# Substitutions in a nanobody against an Enterobacterales cytoplasmic protein

The target was a cytoplasmic protein from Enterobacterales.

Target sequence: MNIWLVSWQTDAGSNTYEYHALLKGTDCALAEPACERMGTTWWPEAQPVSSEGCYWQFTRGQVWLKSLFLLDGQQGKTLSDLGVFDEWTISGTPDAPVICDNGGSRWEDHRN

Starting nanobody, numbered sequentially along the chain: EVQLVESGGGLVQAGGSLRLSCVASGITIRNYVMAWYRQPPGNERDWVATILRSYAKYADSVKGRFTVSRDNAKNTLYLQMNSLEPEDTATYYCWDFNNNIWGQGTLVTVSS

In silico complex, binder last:
């Protein structure tokens, strides 16, 4: 089981917000496709107007991926044990990654 | 203090190649989203390429000709530019999405 710390920044109106979460999965090849899926679905009612790799512009704001840290076993356990990060399990394929929480809800279902 | 220093720019004939470097200090770039942008004379900065670990994306105008890479041991981001065209003439900048820091830029001039 691989664990990553993923960090995002988003601006909407005058508000700037950082989001940090744990991604978990057995297939390392899915981490980057999953991040792209998360970025493009950051606001589910809209499509990105443009993108610059890991940066997506929407009409309501913008979001970009800042970093993706692959954690070792001790780091992953330590950060998970803090209980302050959302945890997402990644699965599926590079063309169709699936991102779910522990309750089975999809990433997209949490976006509003 | 975080600093990014670009180098490797110069004058090159159309059809030639050039390799740009961006040396980072004050951060370890391994896990951060890094990018190249360019500013043609008298124009705004344009996105060129973005890299996150092994994931790279390119502007349509440079796909197949430019390659972004990094050497984590040297904490250095590279841009390999092949099949250069006069339209590639610009000051090239590296960008750190985590710290929102630009380098000072390196000038590339492509003569016909």
């Amino acid at each position: 089981m691989n664990i990553w710390l993923v960090s995002w920044q988003t601006d909407a109106g005058s508000n700037t917000y950082e989001y940090h979460a744990l991604l978990k999965g057995t297939d390392c090849a899915l981490a980057e496709p999953a991040c792209e899926r998360m970025g493009t679905t950051w606001w589910p009612e809209a499509q990105p107007v443009s993108s610059e790799g890991c940066y997506w512009q929407f009409t309501r704001g913008q979001v970009w991926l800042k970093s993706l840290f692959l954690l070792d076993g001790q780091q992953g356990k330590t950060l998970s044990d803090l209980g302050v990060f959302d945890e997402w399990t990644i699965s599926g394929t590079p063309d169709a990654p699936v991102i779910c929480d522990n309750g089975g809800s999809r990433w997209e279902d949490h976006r509003n | 203090e975080v600093q990014l220093v670009e180098s490797g720019g110069g004058l090159v004939q159309a059809g030639g190649s050039l390799r740009l470097s961006c040396v980072a200090s004050g951060i370890t770039i391994r896990n951060y989203v890094m990018a190249w942008y360019r500013q043609p004379p008298g124009n705004e900065r344009d996105w060129v390429a973005t890299i996150l670990r092994s994931y790279a994306k390119y502007a349509d105008s440079v796909k197949g000709r430019f390659t972004v890479s990094r050497d984590n041991a040297k904490n250095t981001l590279y841009l390999q530019m092949n099949s250069l065209e006069p339209e590639d003439t610009a000051t090239y900048y590296c960008w750190d999405f985590n710290n929102n820091i630009w380098g000072q830029g390196t000038l590339v001039t492509v003569s016909s």

All structures and binding changes here were computed for each variant, and none was measured.

## 1. V33L/A56T/N100K

In the starting baseline, the binder's V33 (CDR1) rested against target C54, L65 and K66 and shared a backbone hydrogen bond with K66. Binder A56 (CDR2) had no lasting contact, and N100 (CDR3) only grazed target Q9 and W64.

This candidate was predicted to bind much more weakly, with no reliable placement on the target. Leucine may have crowded the backbone pairing, though the three substitutions could not be judged separately.

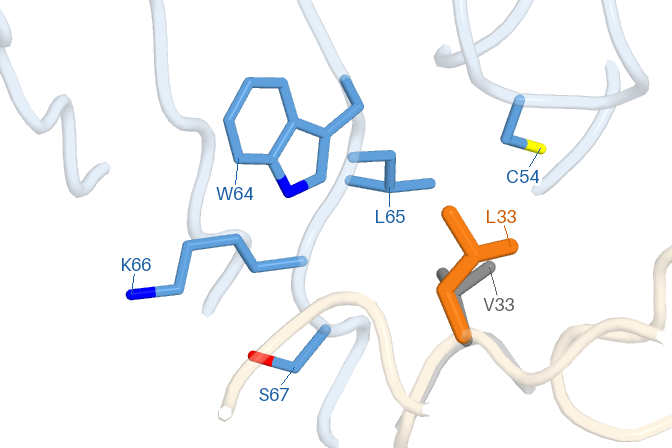
V33L near target C54, L65 and K66, with the old side chain in gray, the new one in orange and target residues in blue. Dashes in these pictures mark polar contacts in a single prediction; the text counts only contacts that most of the models share.

## 2. K57G

The binder's K57, in CDR2, formed a salt bridge with E36 on a target helix and touched G53 in a target loop.

Glycine was expected to hurt badly, and the complex had no dependable structure. Removing the side chain eliminated a positive partner for the acidic helix and may also have loosened CDR2.

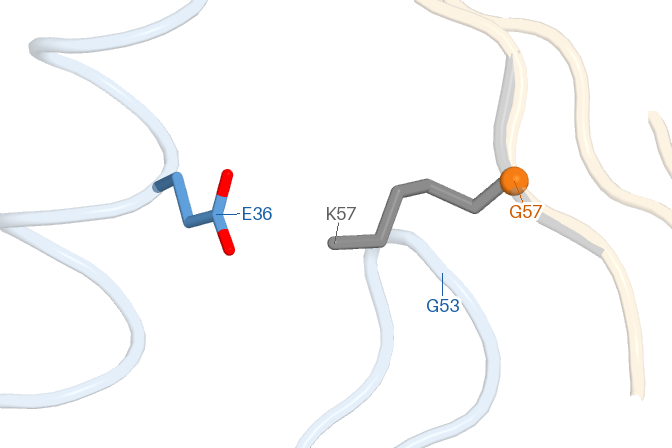
K57G beside target E36 and G53.

## 3. Y32E/L52R/S54N

Binder Y32 (CDR1) lay against target S67 and F69. In CDR2, L52 nestled among target E32, C54, L65 and L68, while the backbone of S54 hydrogen-bonded to E32.

Together, these substitutions were predicted to destabilize the complex severely, leaving its arrangement uncertain. One plausible cause was the long, charged arginine in a largely nonpolar site.

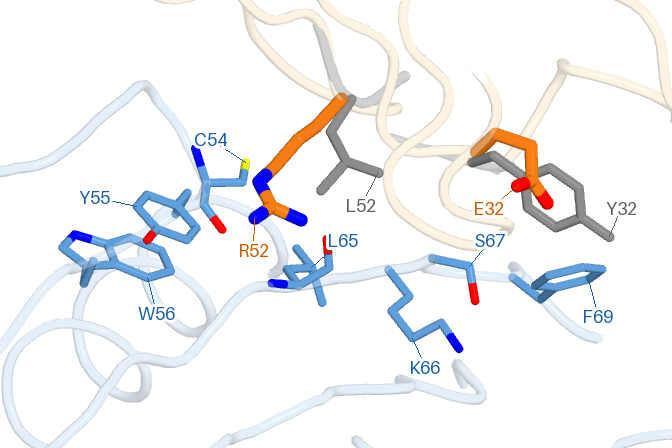
L52R and Y32E with target C54, L65, S67 and F69.

## 4. Y55F

The binder's Y55, in CDR2, leaned on target E32 and hydrogen-bonded to E36.

Although phenylalanine lacks only the hydroxyl, this candidate was predicted to bind far more weakly and could not be positioned with confidence. A wholly nonpolar ring of this size may have suited the glutamates poorly, offering neither a polar group nor extra surface in compensation.

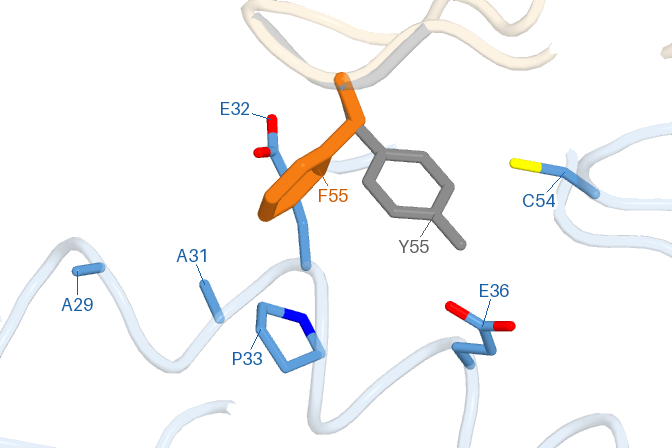
Y55F by target E32, P33 and E36.

## 5. Y32V/L52E

Binder Y32 covered target S67 and F69, and binder L52 sat between target E32, C54, L65 and L68.

The pair was expected to hurt greatly, and no credible binding mode emerged. Glutamate would bring a negative charge close to the target's leucines and its own E32, a likely mismatch, although valine may have contributed.

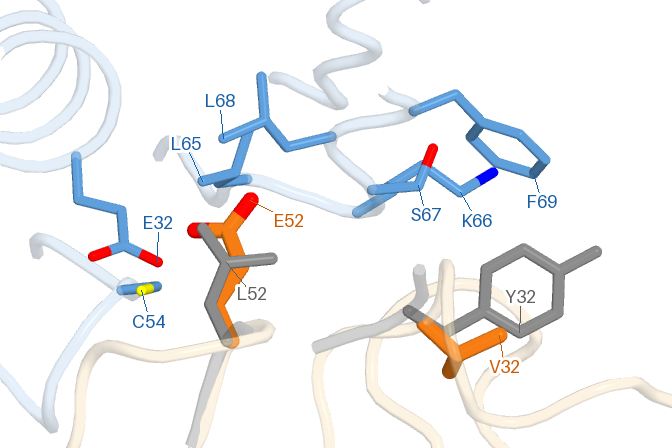
L52E and Y32V with target E32, L65, L68 and F69.

## 6. N98D

In CDR3, binder N98 lay along target K66 and made a backbone hydrogen bond with it.

Predicted binding was essentially unchanged, so the baseline was kept. D98 still touched K66, with a salt bridge in place of the backbone bond, and binder Y55 picked up target P33. The charge pair may have merely offset the lost bond and the cost of stripping water from both charges.

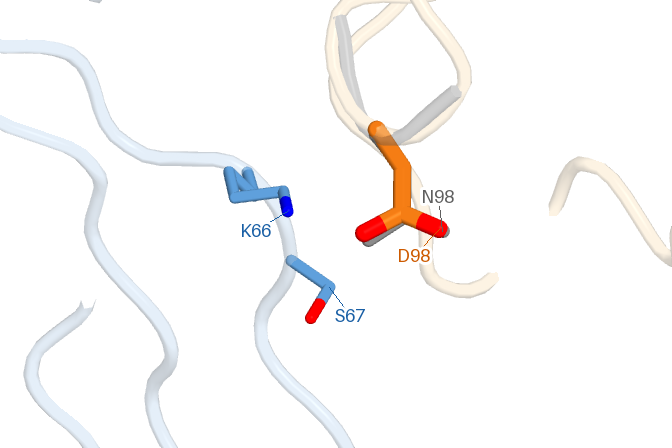
N98D next to target K66 and S67.

## 7. Y55S/K57S/N100Q

Binder Y55 and K57 both engaged target E36, and touched E32 and G53 respectively. Binder N100 brushed target Q9 and W64.

A large destabilization of the complex was predicted, with no trustworthy structure. The serines were probably too short to reach the helix, consistent with the earlier cost of removing K57 alone.

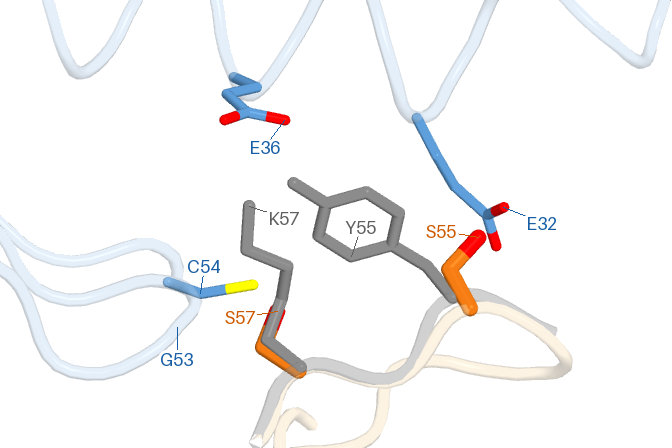
K57S and Y55S opposite target E32, E36 and G53.

## 8. S54N/Y55H

These neighbors in the binder's CDR2 faced the target helix. S54 bonded to E32 through its backbone, and Y55 contacted both E32 and E36.

The candidate was predicted to bind much more weakly, and its orientation was unresolved. Histidine can donate a hydrogen bond, but its smaller ring may have covered the helix poorly. Asparagine could also have disturbed the loop.

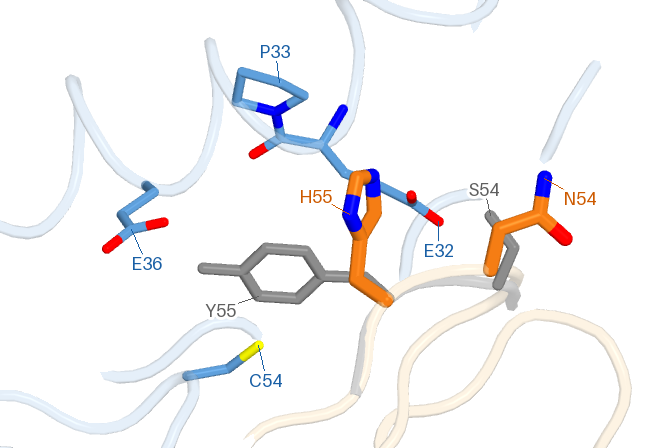
Y55H and S54N near target E32, P33 and E36.

## 9. S54K/N98W

Binder S54 and N98 each made a backbone hydrogen bond, to target E32 and K66 respectively, and N98 also rested on K66.

These substitutions were expected to hurt substantially, and gave no convincing complex. Lysine might seem a natural partner for E32, but either it or the bulky tryptophan may have displaced a closely approaching backbone.

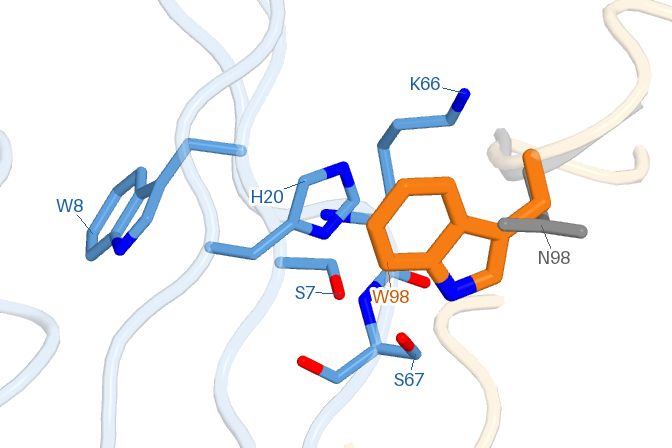
N98W with target H20, K66 and S67.

## 10. Y32L/L52Y/Y55W

Binder Y32 touched target S67 and F69, L52 occupied the patch around target C54, L65 and L68, and Y55 met the helix at E32 and E36.

The combination was predicted to destabilize the complex sharply, and no pose could be trusted. Tyrosine may have been too large for the leucine's site, but the result did not establish the effect of any one substitution.

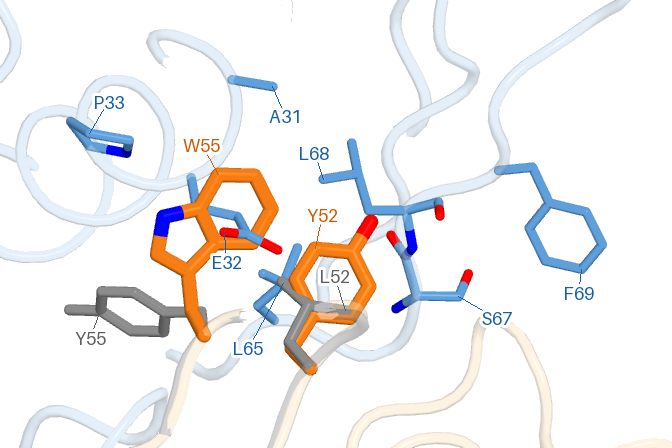
L52Y and Y55W with target E32, P33, L65 and L68.

## 11. N100I

The binder's N100 made only glancing contact with Q9 and W64, both on target strands.

With isoleucine, the nanobody was predicted to bind more tightly, and this candidate became the baseline. I100 settled against W64, while binder N31 gained contact with target L68 and binder Y55 with P33. A branched hydrocarbon probably covered the tryptophan ring better than a polar amide had.

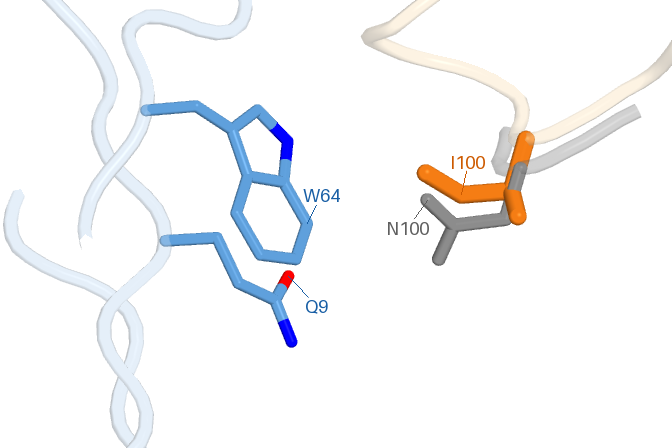
N100I beside target Q9 and W64.

## 12. T50S/S54A/N98L

Binder T50 (CDR2) hydrogen-bonded to the backbone of target E52 and lay against G53 and C54. In this baseline, binder S54 only skimmed target E32, and N98 rested on K66.

Much weaker binding was predicted, with the nanobody's position left in doubt. Losing threonine's methyl group may have loosened the fit against the target loop, although the other substitutions were also possible causes.

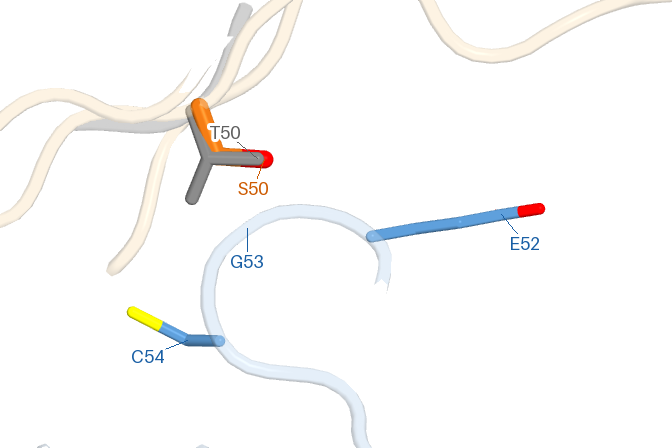
T50S near target E52, G53 and C54.

## 13. F97L

The binder's F97, in CDR3, sat against the target's Y55 and W64 and made a backbone hydrogen bond to W64.

Leucine was expected to hurt considerably. L97 kept both interactions with W64 but no longer reached target Y55. Binder N31 also lost its side-on contact with L68, and T50 its bond to E52. Hydrophobicity alone was apparently insufficient, as the phenyl ring seemed necessary to span both target aromatics.

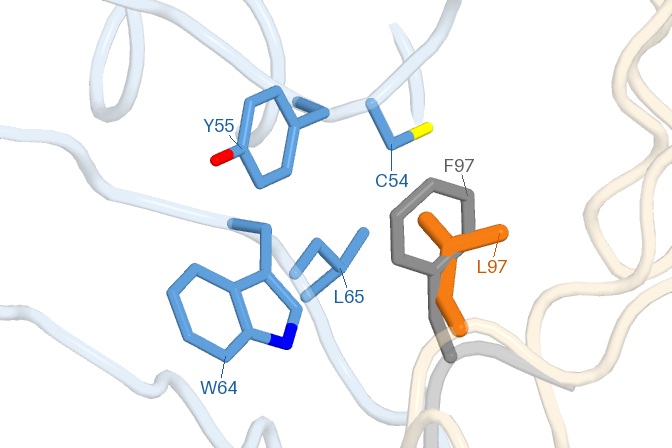
F97L with target Y55 and W64.

## 14. V33Q/L52F/R53K

Binder V33 and L52 shared target C54 and L65, with V33 also pairing with the K66 backbone and L52 reaching E32 and L68. Binder R53 (CDR2) lay on target L68.

This set was predicted to destabilize the complex greatly, and no well-defined arrangement was found. A polar glutamine and a larger phenylalanine may have been too much for one snug, nonpolar patch.

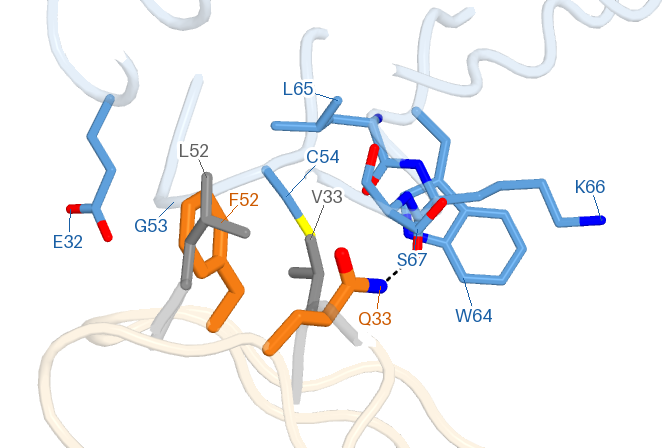
V33Q and L52F around target C54, L65 and K66.

## 15. S54R/Y55R/F97I

Binder S54 was just within reach of target E32, and binder Y55 contacted E32, P33 and E36. Binder F97 bridged the target's Y55 and W64.

The candidate was predicted to bind far more weakly and lacked a reliable pose. Any attraction between the arginines and the acidic helix probably failed to make up for the lost rings, particularly given the result with F97L.

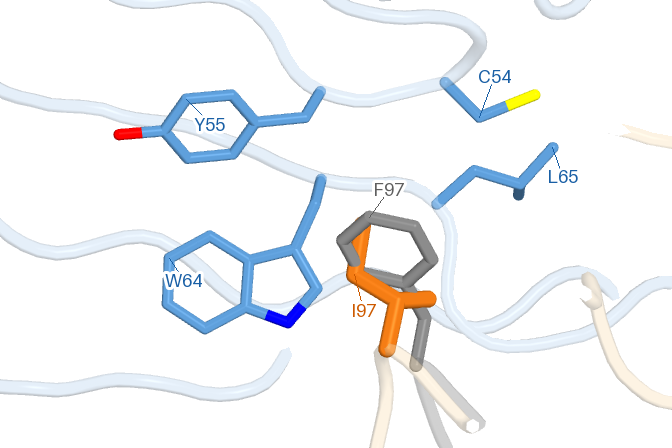
F97I with target Y55, W64 and L65.

## 16. N31D/Y55W

In CDR1, binder N31 shared a backbone hydrogen bond with target L68 and touched L68 and F69. Binder Y55 lay over target E32 and P33 and hydrogen-bonded to E36.

The pair was expected to help and was carried into the baseline. D31 kept the backbone bond and F69 contact but otherwise left L68. W55 lay against E32 and E36 without tyrosine's hydrogen bond or P33 contact, and binder T50 lost its E52 bond and C54 contact.

The broad indole may have covered the glutamate side chains well enough to compensate, though the contacts did not clearly explain the gain or assign it to either substitution. Tryptophan's presence here suggested that the trouble in candidate 10 came from its companions.

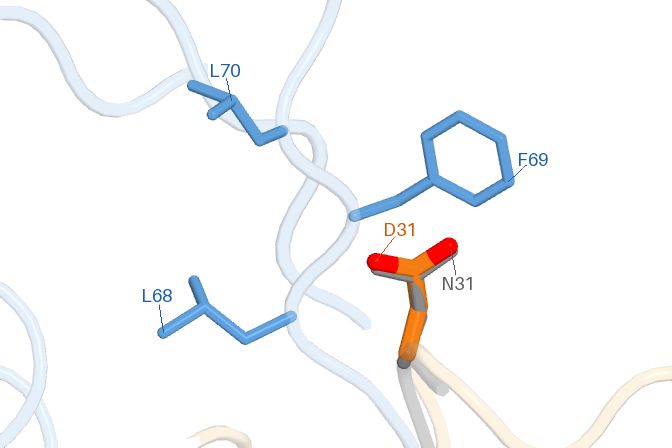
N31D near target L68, F69 and L70.

## 17. D31N/Y32N/N98A

Binder D31 paired with the backbone of target L68 and touched F69, while Y32 now rested only on S67. Binder N98 contacted target K66, including through a backbone hydrogen bond.

These substitutions were predicted to stabilize the complex and formed the new baseline. The restored N31 and the new A98 preserved their predecessors' contacts, whereas N32 only grazed K66 and S67. No added contact accounted for the improvement. Smaller side chains may have let the backbones settle together, or removing the charge may have helped.

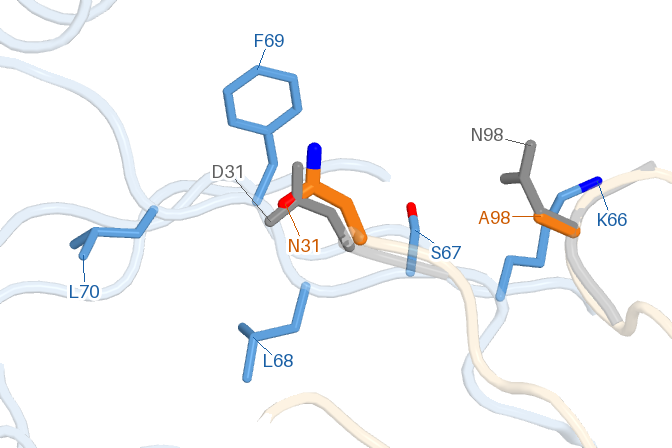
D31N and N98A with target K66, L68 and F69.

## 18. V33L/I100K

Binder V33 fitted against target C54, L65 and K66 and paired with the K66 backbone. Binder I100 rested on target W64.

Binding was predicted to be much weaker, so the baseline stood. L33 retained C54, L65 and the backbone bond but no longer nestled against K66, and K100 still touched W64. Leucine may have fitted less closely, or lysine may have been a poorer partner for the ring. Both also appeared in candidate 1, so their effects remained entangled.

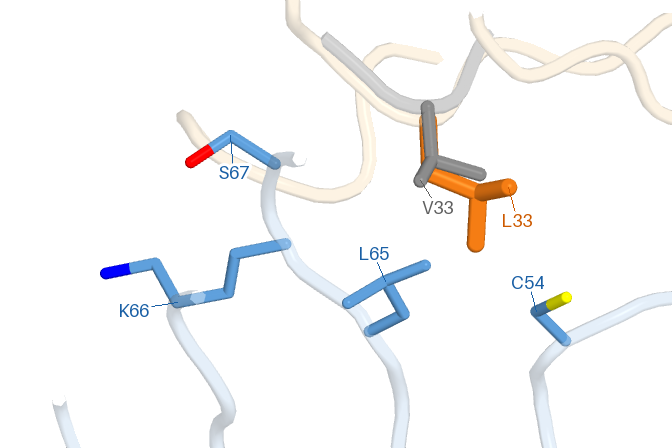
V33L with target C54, L65 and K66.

## What this target wants from a binder

Candidate 17 was the best overall. It differed from the start by Y32N/Y55W/N98A/N100I and was predicted to bind far more tightly, with a confidently modelled interface.

Final sequence: EVQLVESGGGLVQAGGSLRLSCVASGITIRNNVMAWYRQPPGNERDWVATILRSWAKYADSVKGRFTVSRDNAKNTLYLQMNSLEPEDTATYYCWDFANIIWGQGTLVTVSS

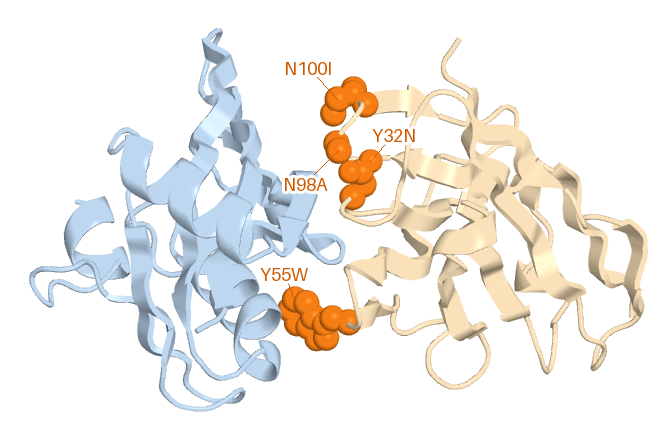
The final complex, with the target in pale blue, the binder in pale orange and side chains that differ from the start as orange spheres.

The predictions favored backbone hydrogen bonds to the target strand from W64 to L68, made by binder positions 31, 33, 53, 97 and 98. Small side chains at 32 and 98 were compatible with this arrangement, and a salt bridge to target K66 brought no gain.

Around target C54, L65 and L68, the favored designs kept the compact, nonpolar V33 and L52. Every candidate with a larger or more polar residue there fared much worse, though always alongside other substitutions. The target's Y55 and W64 favored an aromatic ring at binder 97, and W64 also suited a branched hydrophobe at 100.

At the acidic helix, the predictions favored lysine at binder 57 and tryptophan or tyrosine at 55, with S54 hydrogen-bonded to target E32. Binder T50 and the framework residues Y37 and W47 held target E52 and G53, although those framework positions were never varied.

The clearest changes to avoid, each predicted to be very costly alone, were removing the K57 side chain, putting phenylalanine at binder 55 and replacing the ring of F97 with leucine.